Mutating a minibinder against a bacterial small heat shock protein

The target is a bacterial small heat shock protein: MEEMPMNYIKISLDDEITETAREFEKTIDDMFHMINSGYSVSQRTWRPQMDIYESPDRLIIFAEMAGVKREHIHLEISSRTVKVYGRRTTGAGIGNARYHLAEIPFGYFERSLVLPAPIDTDSAEAVYADGLLEIRMTKLPLSKVHKIMFQHR

The starting minibinder, our first template: NDVDEQFEQQKILISLLRSEAKKFANAEAFIKILKKLEEGADNRDLKKIEKYLKKLKKLYRKAMKERKAAQ

This is the structural model for those sequences.
């Protein structure tokens, strides 16, 4: 078996307690900023750009997420839907700086997609490399869907 | 619209907080406050959200002090 890519992402249900504590306070502070700053485009949940590719037996999703840390990506997958969410943090962290141009969306992101065909959820695999998330899924057999169309007299 | 998206984002963040709160020793206290936050977000009540965020942050800081003292 070949070695796994360093950026391999598994679907996870639980977080580690130490990381949870840091994320907890950050999330609280972000909610305060949302309330105190009022509405603005830079504070909205941004939506990653995505492609859905379909072959005879697979669905493949690509999501562009440059700068997102692997541990900040969350996936929820059902037979008919994929939800990707998390946060993109800036690397700057500079207190005495100002923007002259600020078009890159940062902060929380979320995107939910309805799949064009049902998939086997146990087949879902995700790889994250070079800022690109790839989700691979095997479709359920199409033959069972086609049987419904006929036998009318 | 933009206002609806802001409250939807707050609901996402509350969901993250609820998932993380289960891991604290006093999780029930956190969850009680988080229910009030959810009510605030559902009703688009910014004052209620701010009030219970302050309470949540105080509870978090108390929990972290108690954890360090137990070391």
């Amino acid at each position: 078996m070949e070695e796994m890519p360093m950026n391999y992402i598994k679907i996870s249900l639980d977080d580690e307690i130490t990381e949870t504590a840091r994320e907890f306070e950050k999330t609280i502070d972000d909610m305060f900023h949302m309330i105190n700053s009022g509405y603005s485009v830079s504070q909205r949940t941004w939506r990653p750009q995505m492609d859905i590719y379909e072959s005879p037996d697979r669905l493949i999703i690509f999501a562009e997420m440059a700068g997102v840390k692997r541990e900040h990506i969350h996936l929820e997958i059902s037979s008919r839907t994929v939800k990707v969410y998390g946060r993109r943090t800036t690397g700057a962290g500079i207190g005495n700086a100002r923007y002259h141009l600020a078009e890159i969306p940062f902060g929380y992101f979320e995107r939910s997609l309805v799949l064009p065909a049902p998939i086997d959820t146990d087949s879902a695999e995700a790889v994250y490399a070079d800022g690109l998330l790839e989700i691979r899924m095997t479709k359920l057999p199409l033959s069972k869907v086609h049987k419904i169309m006929f036998q009318h007299r | 619209n933009d206002v609806d998206e802001q409250f939807e984002q707050q609901k996402i963040l509350i969901s993250l907080l609820r998932s993380e709160a289960k891991k604290f020793a006093n999780a029930e206290a956190f969850i009680k406050i988080l229910k009030k936050l959810e009510e605030g977000a559902d009703n688009r009540d910014l004052k209620k959200i701010e009030k219970y965020l302050k309470k949540l942050k105080k509870l978090y800081r108390k929990a972290m002090k108690e954890r360090k003292a137990a070391q």

All structures and binding effects here are computed rather than measured.

1. Under D2->S/I49->V/L53->Y, the predicted affinity of the binder moves downward. In the template, D2 only grazes target Y39, while on helix 3, I49 rests on target I35 and L53 on target M31 and F32. The variant cannot be placed reliably on the target. A shorter valine and a bulkier tyrosine may fit this hydrophobic patch poorly, but their effects cannot be separated here.

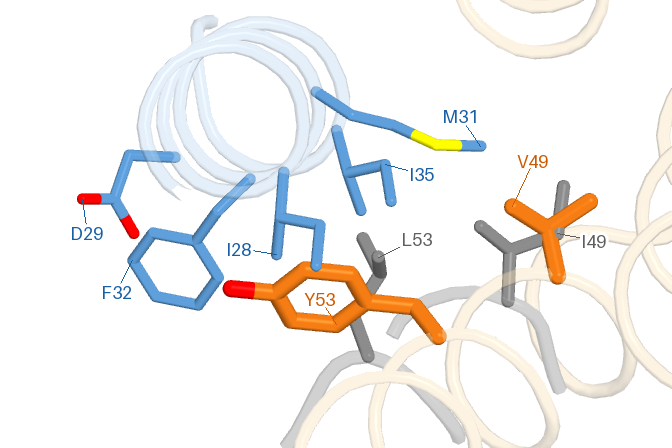
L53->Y and I49->V near target M31, F32 and I35, with old side chains gray, new ones orange and target residues blue. These views use one predicted model apiece and draw its polar contacts as dashes; the text counts only contacts that most of the models share.

2. Within the binder, the L17->W mutation decreases its predicted affinity for the target. L17, on helix 1, nestles against F24, T27 and I28 of a target helix. No dependable binding geometry emerges with tryptophan. Both side chains are hydrophobic, so the likely difficulty is the size and shape of the indole ring.

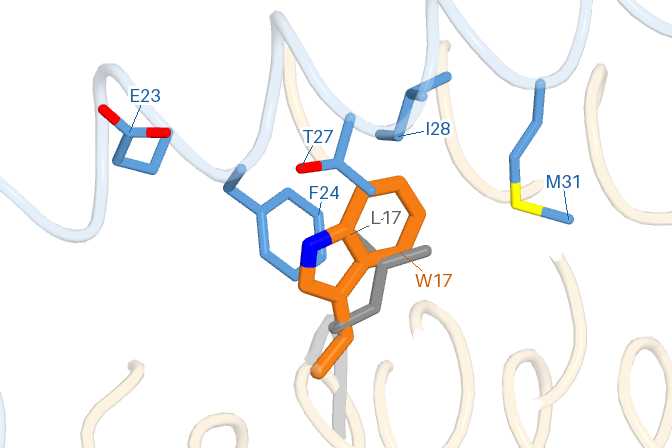
L17->W, overlaid on the template's pose, beside target F24, T27 and I28.

3. As a variant of the template, Q10->F/I12->F/L17->D is predicted to be a weaker binder. On the template's helix 1, Q10 touches target M31 and M34, I12 touches target E110, and L17 meets target F24, T27 and I28. The new contacts are too uncertain to read. Putting a charged aspartate among largely nonpolar neighbours is a plausible cost, though either phenylalanine could contribute.

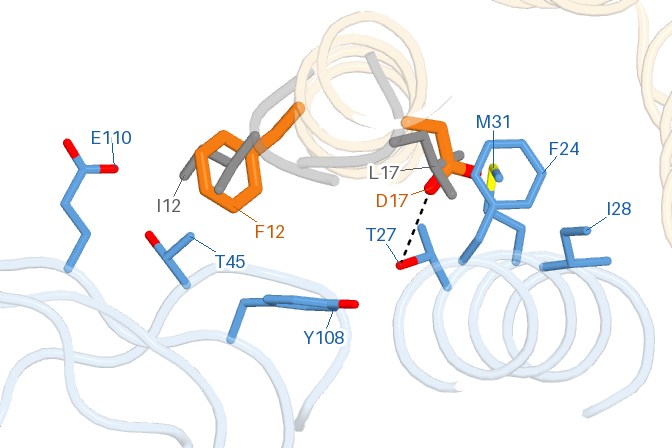
L17->D and I12->F with target F24, T27, I28, Y108 and E110.

4. Modelled binding to the target under L13->P is impaired. L13 reaches from helix 1 to target T27, M31 and Y108, spanning a helix and a strand. The variant finds no convincing position on the target. Proline lacks the backbone NH needed for helical hydrogen bonding, so it probably distorts a helix that carries much of the interface.

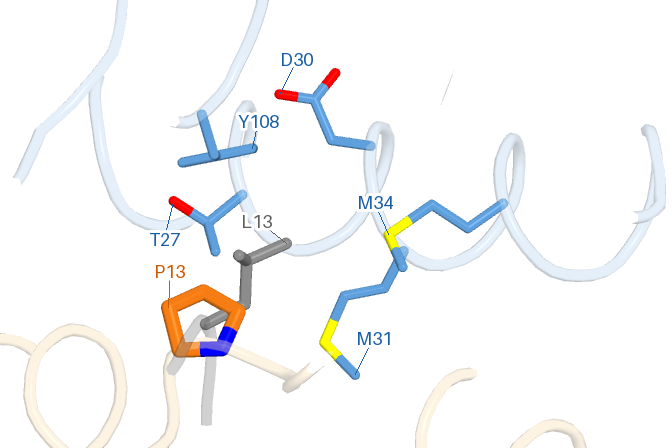
L13->P, overlaid on the template's pose, beside target T27, M31 and Y108.

5. For the Q10->R variant, the computed strength of binding stays about the same. Arginine lies against target M31 and M34 as glutamine does, presumably using the nonpolar stem that both possess. On binder helix 3, contact with target I35 passes from I49 to E50. The mutation is not carried forward.

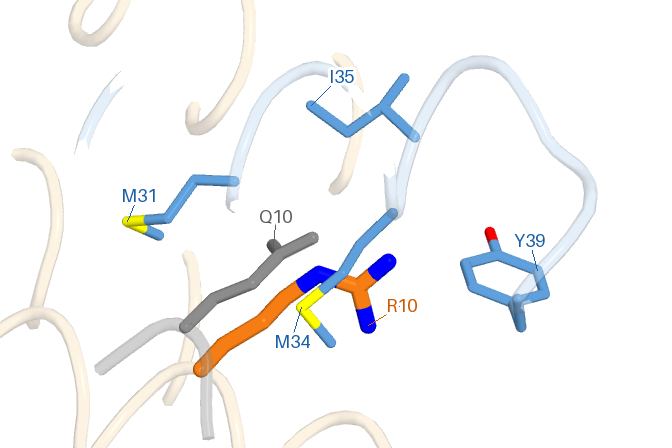
Q10->R with target M31, M34, I35 and Y39.

6. Predicted affinity after Q9->E is essentially unchanged. Q9, on helix 1, touches target M34 and T45 and hydrogen-bonds to T45 and the backbone of target Q43. Glutamate keeps only the packing against T45, while binder S19 gains a hydrogen bond to target Y85. The lost bonds may be worth little, or the new one may compensate. The template keeps Q9.

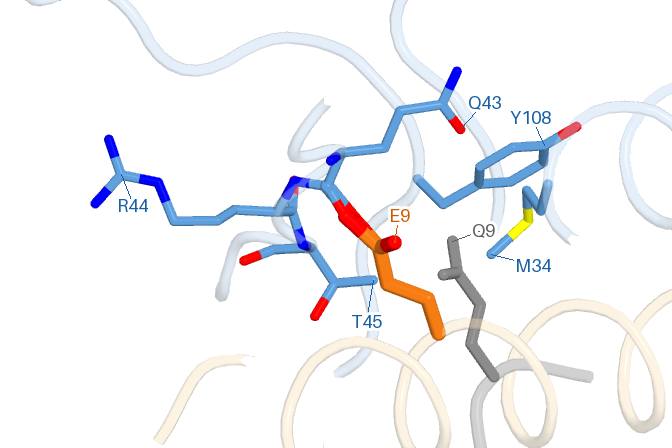
Q9->E with target M34, Q43 and T45.

7. Under Q10->I, the expected affinity hardly moves. Isoleucine keeps the contact with target M34 but gives up target M31. Elsewhere, binder L46 reaches target I35, and binder R61 forms a salt bridge with target E25. Extra hydrophobicity at position 10 is evidently not enough by itself, and the starting design remains the template.

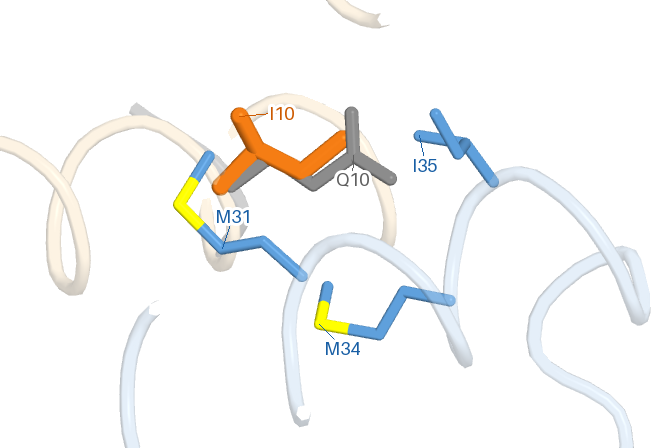
Q10->I with target M31, M34 and I35.

8. Within the binder, the E20->N mutation greatly increases predicted affinity. E20, on helix 1, lies against target T20, E23 and F24 and hydrogen-bonds to the backbone of that phenylalanine. Asparagine stays on target T20 and hydrogen-bonds to target E23 instead, while the binder's own F24, in a loop, also reaches target T20. The likely benefit is that an acid pressed against another acid gives way to a neutral amide that can donate a hydrogen bond. This variant becomes the template.

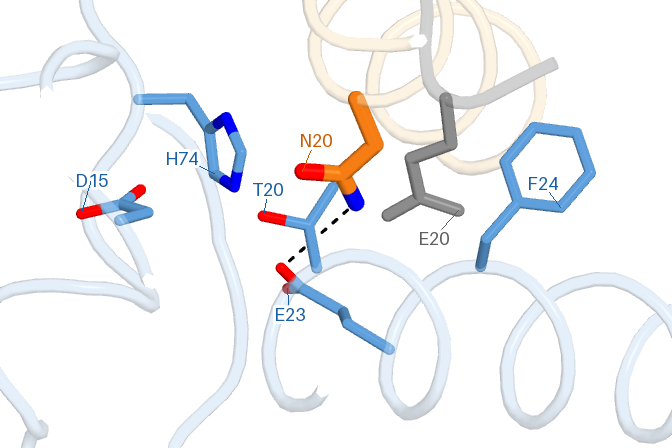
E20->N with target T20, E23 and F24.

9. As a variant of the new template, K57->E is predicted to be about as effective a binder. K57, on helix 3, touches target I28 and forms a salt bridge with target D29. Glutamate brings a like charge near D29 but keeps I28 and adds target F32. Binder Q6 also reaches target Y39, and binder E50 replaces I49 against target I35. The salt bridge may matter little, or the packing may offset its loss. The template keeps K57.

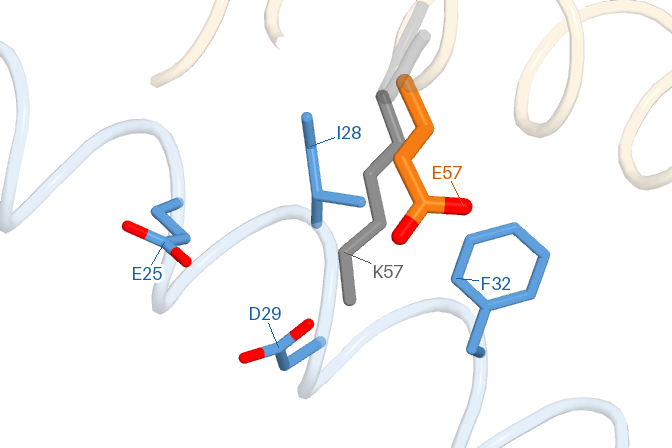
K57->E with target I28, D29 and F32.

10. Computed binding under L53->Y is severely impaired. Leucine sits against target M31 and F32, whereas the tyrosine variant has no reliable placement. A large ring tipped with a hydroxyl probably cannot settle into this nonpolar site. The same mutation may therefore account for the loss in variant 1, although the template differs.

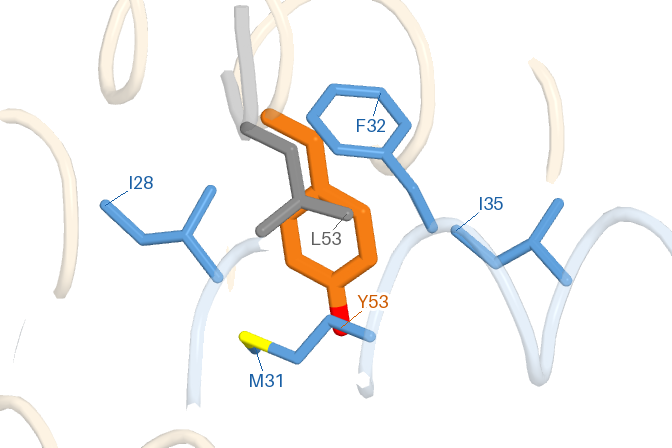
L53->Y with target I28, M31, F32 and I35.

11. For the Q6->M/L13->F/Y60->H variant, the predicted strength of binding shrinks. Q6 hydrogen-bonds to the backbone of target G38, while methionine merely brushes target M34. At position 13, phenylalanine keeps target T27 and M31 but trades D30 and Y108 for M34. H60, on helix 3, retains the tyrosine's contacts. The binder shifts: its L17 gains target I28, but its E5 loses a salt bridge to target R44 and its I12 leaves target T45 and E110. This suggests trouble along helix 1 without singling out a mutation.

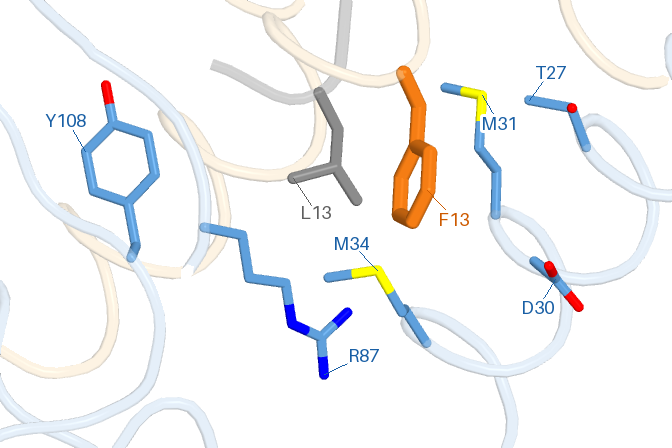
L13->F with target T27, D30, M31, M34 and Y108.

12. Predicted affinity after L17->H is sharply reduced. Leucine rests on target F24 and T27 in this template, and histidine yields no trustworthy complex. Together with the tryptophan and aspartate variants, this suggests a site suited to a moderately sized aliphatic side chain, with little tolerance for rings or polarity.

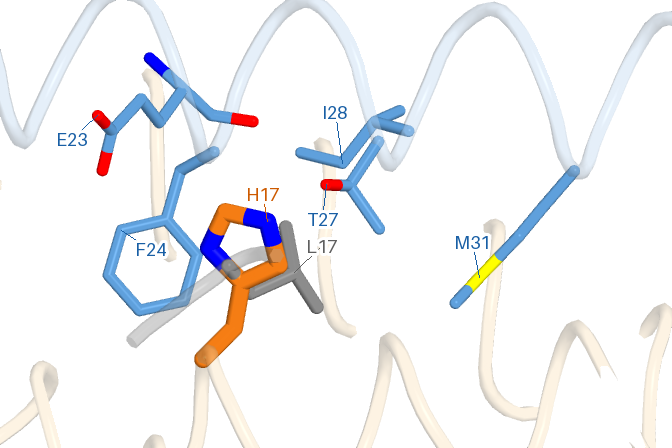
L17->H with target F24, T27 and I28.

13. Under I49->W, the modelled affinity moves downward. Tryptophan keeps the isoleucine's contact with target I35 and adds target M31. Binder L17 also gains target M31 and binder S19 gains target Y85, but the salt bridge from binder R18 to target E76 disappears. The contacts do not clearly explain the decline; touching more of the target need not help.

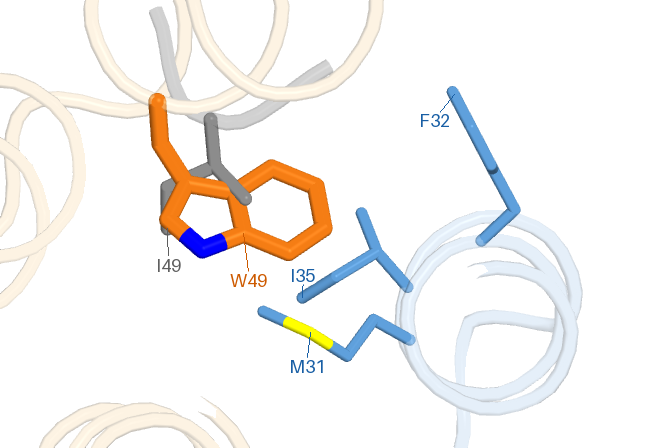
I49->W with target M31, F32 and I35.

14. Within the binder, the L16->F mutation greatly decreases predicted affinity. L16 points from helix 1 toward H74, Y85 and Y108 on the target's strands. Another ring might seem a natural partner for these aromatic residues, but the variant cannot be positioned with any certainty. The space between them may be too tight for a rigid phenyl group.

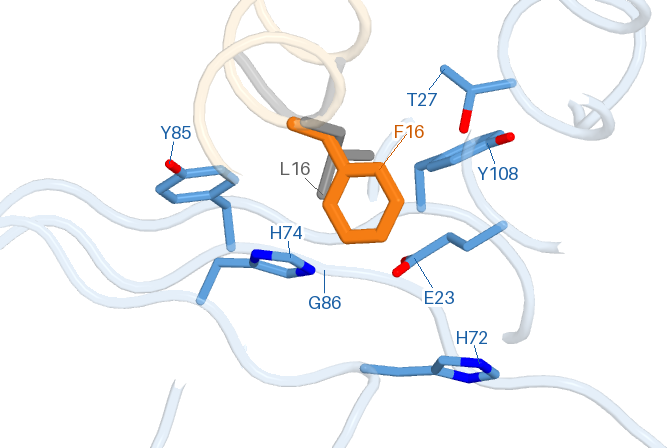
L16->F, overlaid on the template's pose, beside target H74, Y85 and Y108.

15. As a variant of the template, Q10->F/S15->R/L16->I is predicted to be a far stronger binder. All three sit on helix 1. F10 keeps target M31 and M34 and adds I35. R15 gives up the serine's hydrogen bond to target K83, lies along target E76, K83 and Y85, and forms a salt bridge with target E110, despite the like charge of K83. I16 keeps the leucine's aromatic partners and adds target E23 and G86. Elsewhere, binder E5 loses target R44, binder F24 loses target I17, and binder E50 replaces I49 on target I35. Broader packing and the new charge pair plausibly outweigh these losses, though no single mutation can take the credit. All three enter the template.

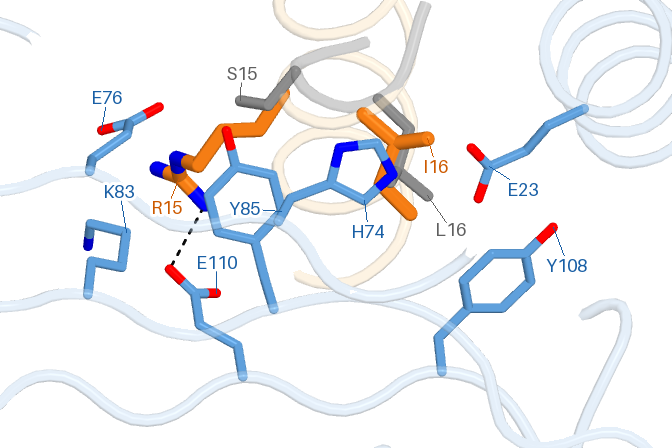
L16->I and S15->R with target E23, H74, K83, Y85, Y108 and E110.

16. Computed binding under Y60->H is roughly preserved. Like tyrosine, histidine hydrogen-bonds to the backbone of target A21 and lies against target A21, F24 and E25, although binder N20 loses touch with target F24. Either polar ring seems adequate, hinting that the decline in variant 11 comes from its other mutations. The template keeps Y60.

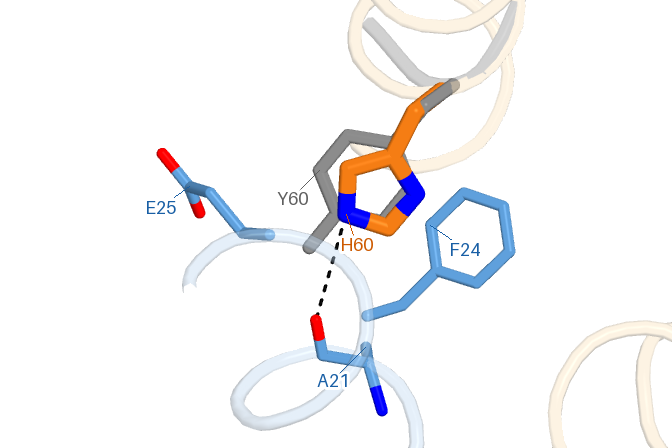
Y60->H with target A21, F24 and E25.

17. For the L13->Q variant, the predicted strength of binding grows. Glutamine keeps target T27, M31 and Y108 and lets go of target D30. Binder E5 regains its salt bridge with target R44, binder Q6 meets target M34, and binder Q9 exchanges its hydrogen bond to the backbone of target Q43 for contact with target Y108. Unlike proline or phenylalanine, a slim, flexible side chain may help the start of helix 1 settle. This variant becomes the template.

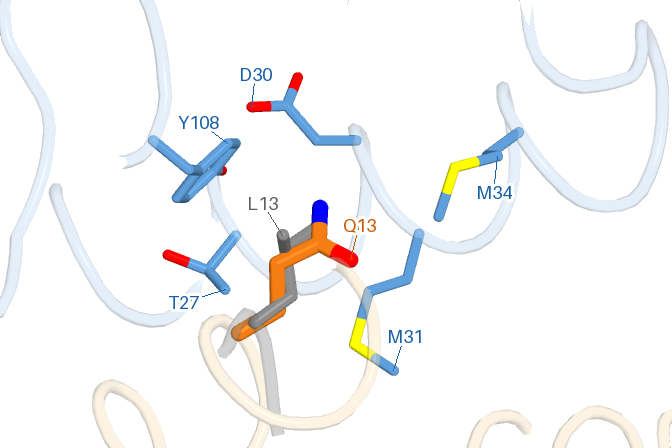
L13->Q with target T27, D30, M31 and Y108.

18. Expected affinity after E5->K is reduced. Near the start of helix 1, both side chains lean on target Y39, but the glutamate's salt bridge with target R44 gives way to two neighbouring positive charges. Turning attraction into repulsion is the likely cause, and the template keeps E5.

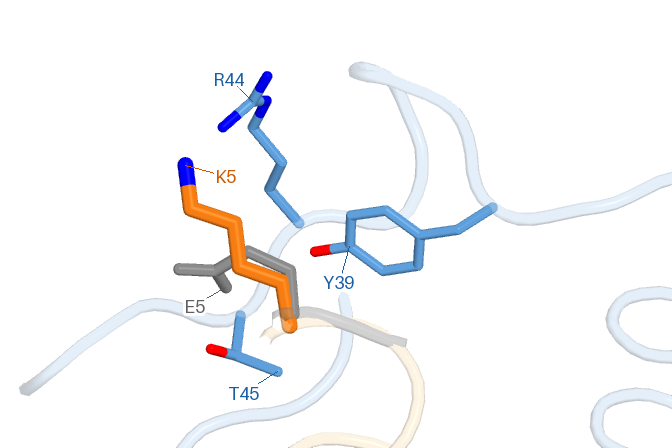
E5->K with target Y39, R44 and T45.

The best design overall is variant 17, which carries Q10->F/L13->Q/S15->R/L16->I/E20->N and is predicted to bind far better than the starting minibinder.

Its sequence: NDVDEQFEQFKIQIRILRSNAKKFANAEAFIKILKKLEEGADNRDLKKIEKYLKKLKKLYRKAMKERKAAQ

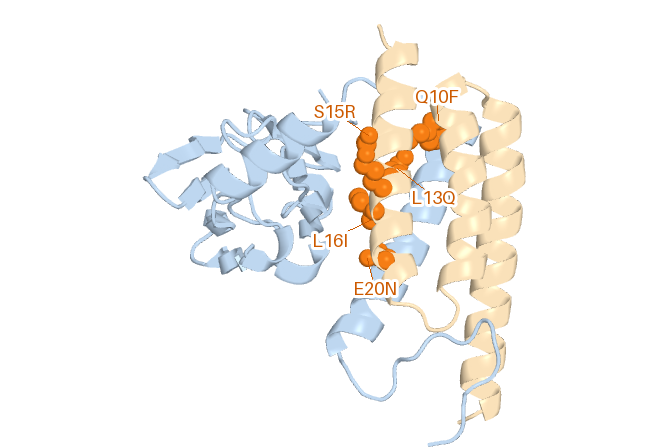
The final complex, with the target pale blue, the binder pale orange and the side chains that differ from the start as orange spheres.

The predictions favor a binder that covers the nonpolar face of the target helix, formed by F24, I28, M31, F32, M34 and I35, with side chains of closely matched size. Leucine suits binder positions 17 and 53, and a hydrogen-bonding ring, tyrosine or histidine, serves at 60. Against target H74, Y85 and Y108, they favor a branched aliphatic residue at binder position 16. Isoleucine there, phenylalanine at 10 and arginine at 15 are supported as a set.

Among the binder's polar positions, the predictions favor a neutral hydrogen-bond donor at 20 beside target E23, glutamine over leucine at 13, and an acid at 5 facing target R44. Positions 9, 10 and 57 are more forgiving, each accepting a change of charge. The choices to avoid are bulky rings at binder positions 16, 17, 49 and 53, polar residues at 17, proline at 13, and like charges facing target E23 or R44.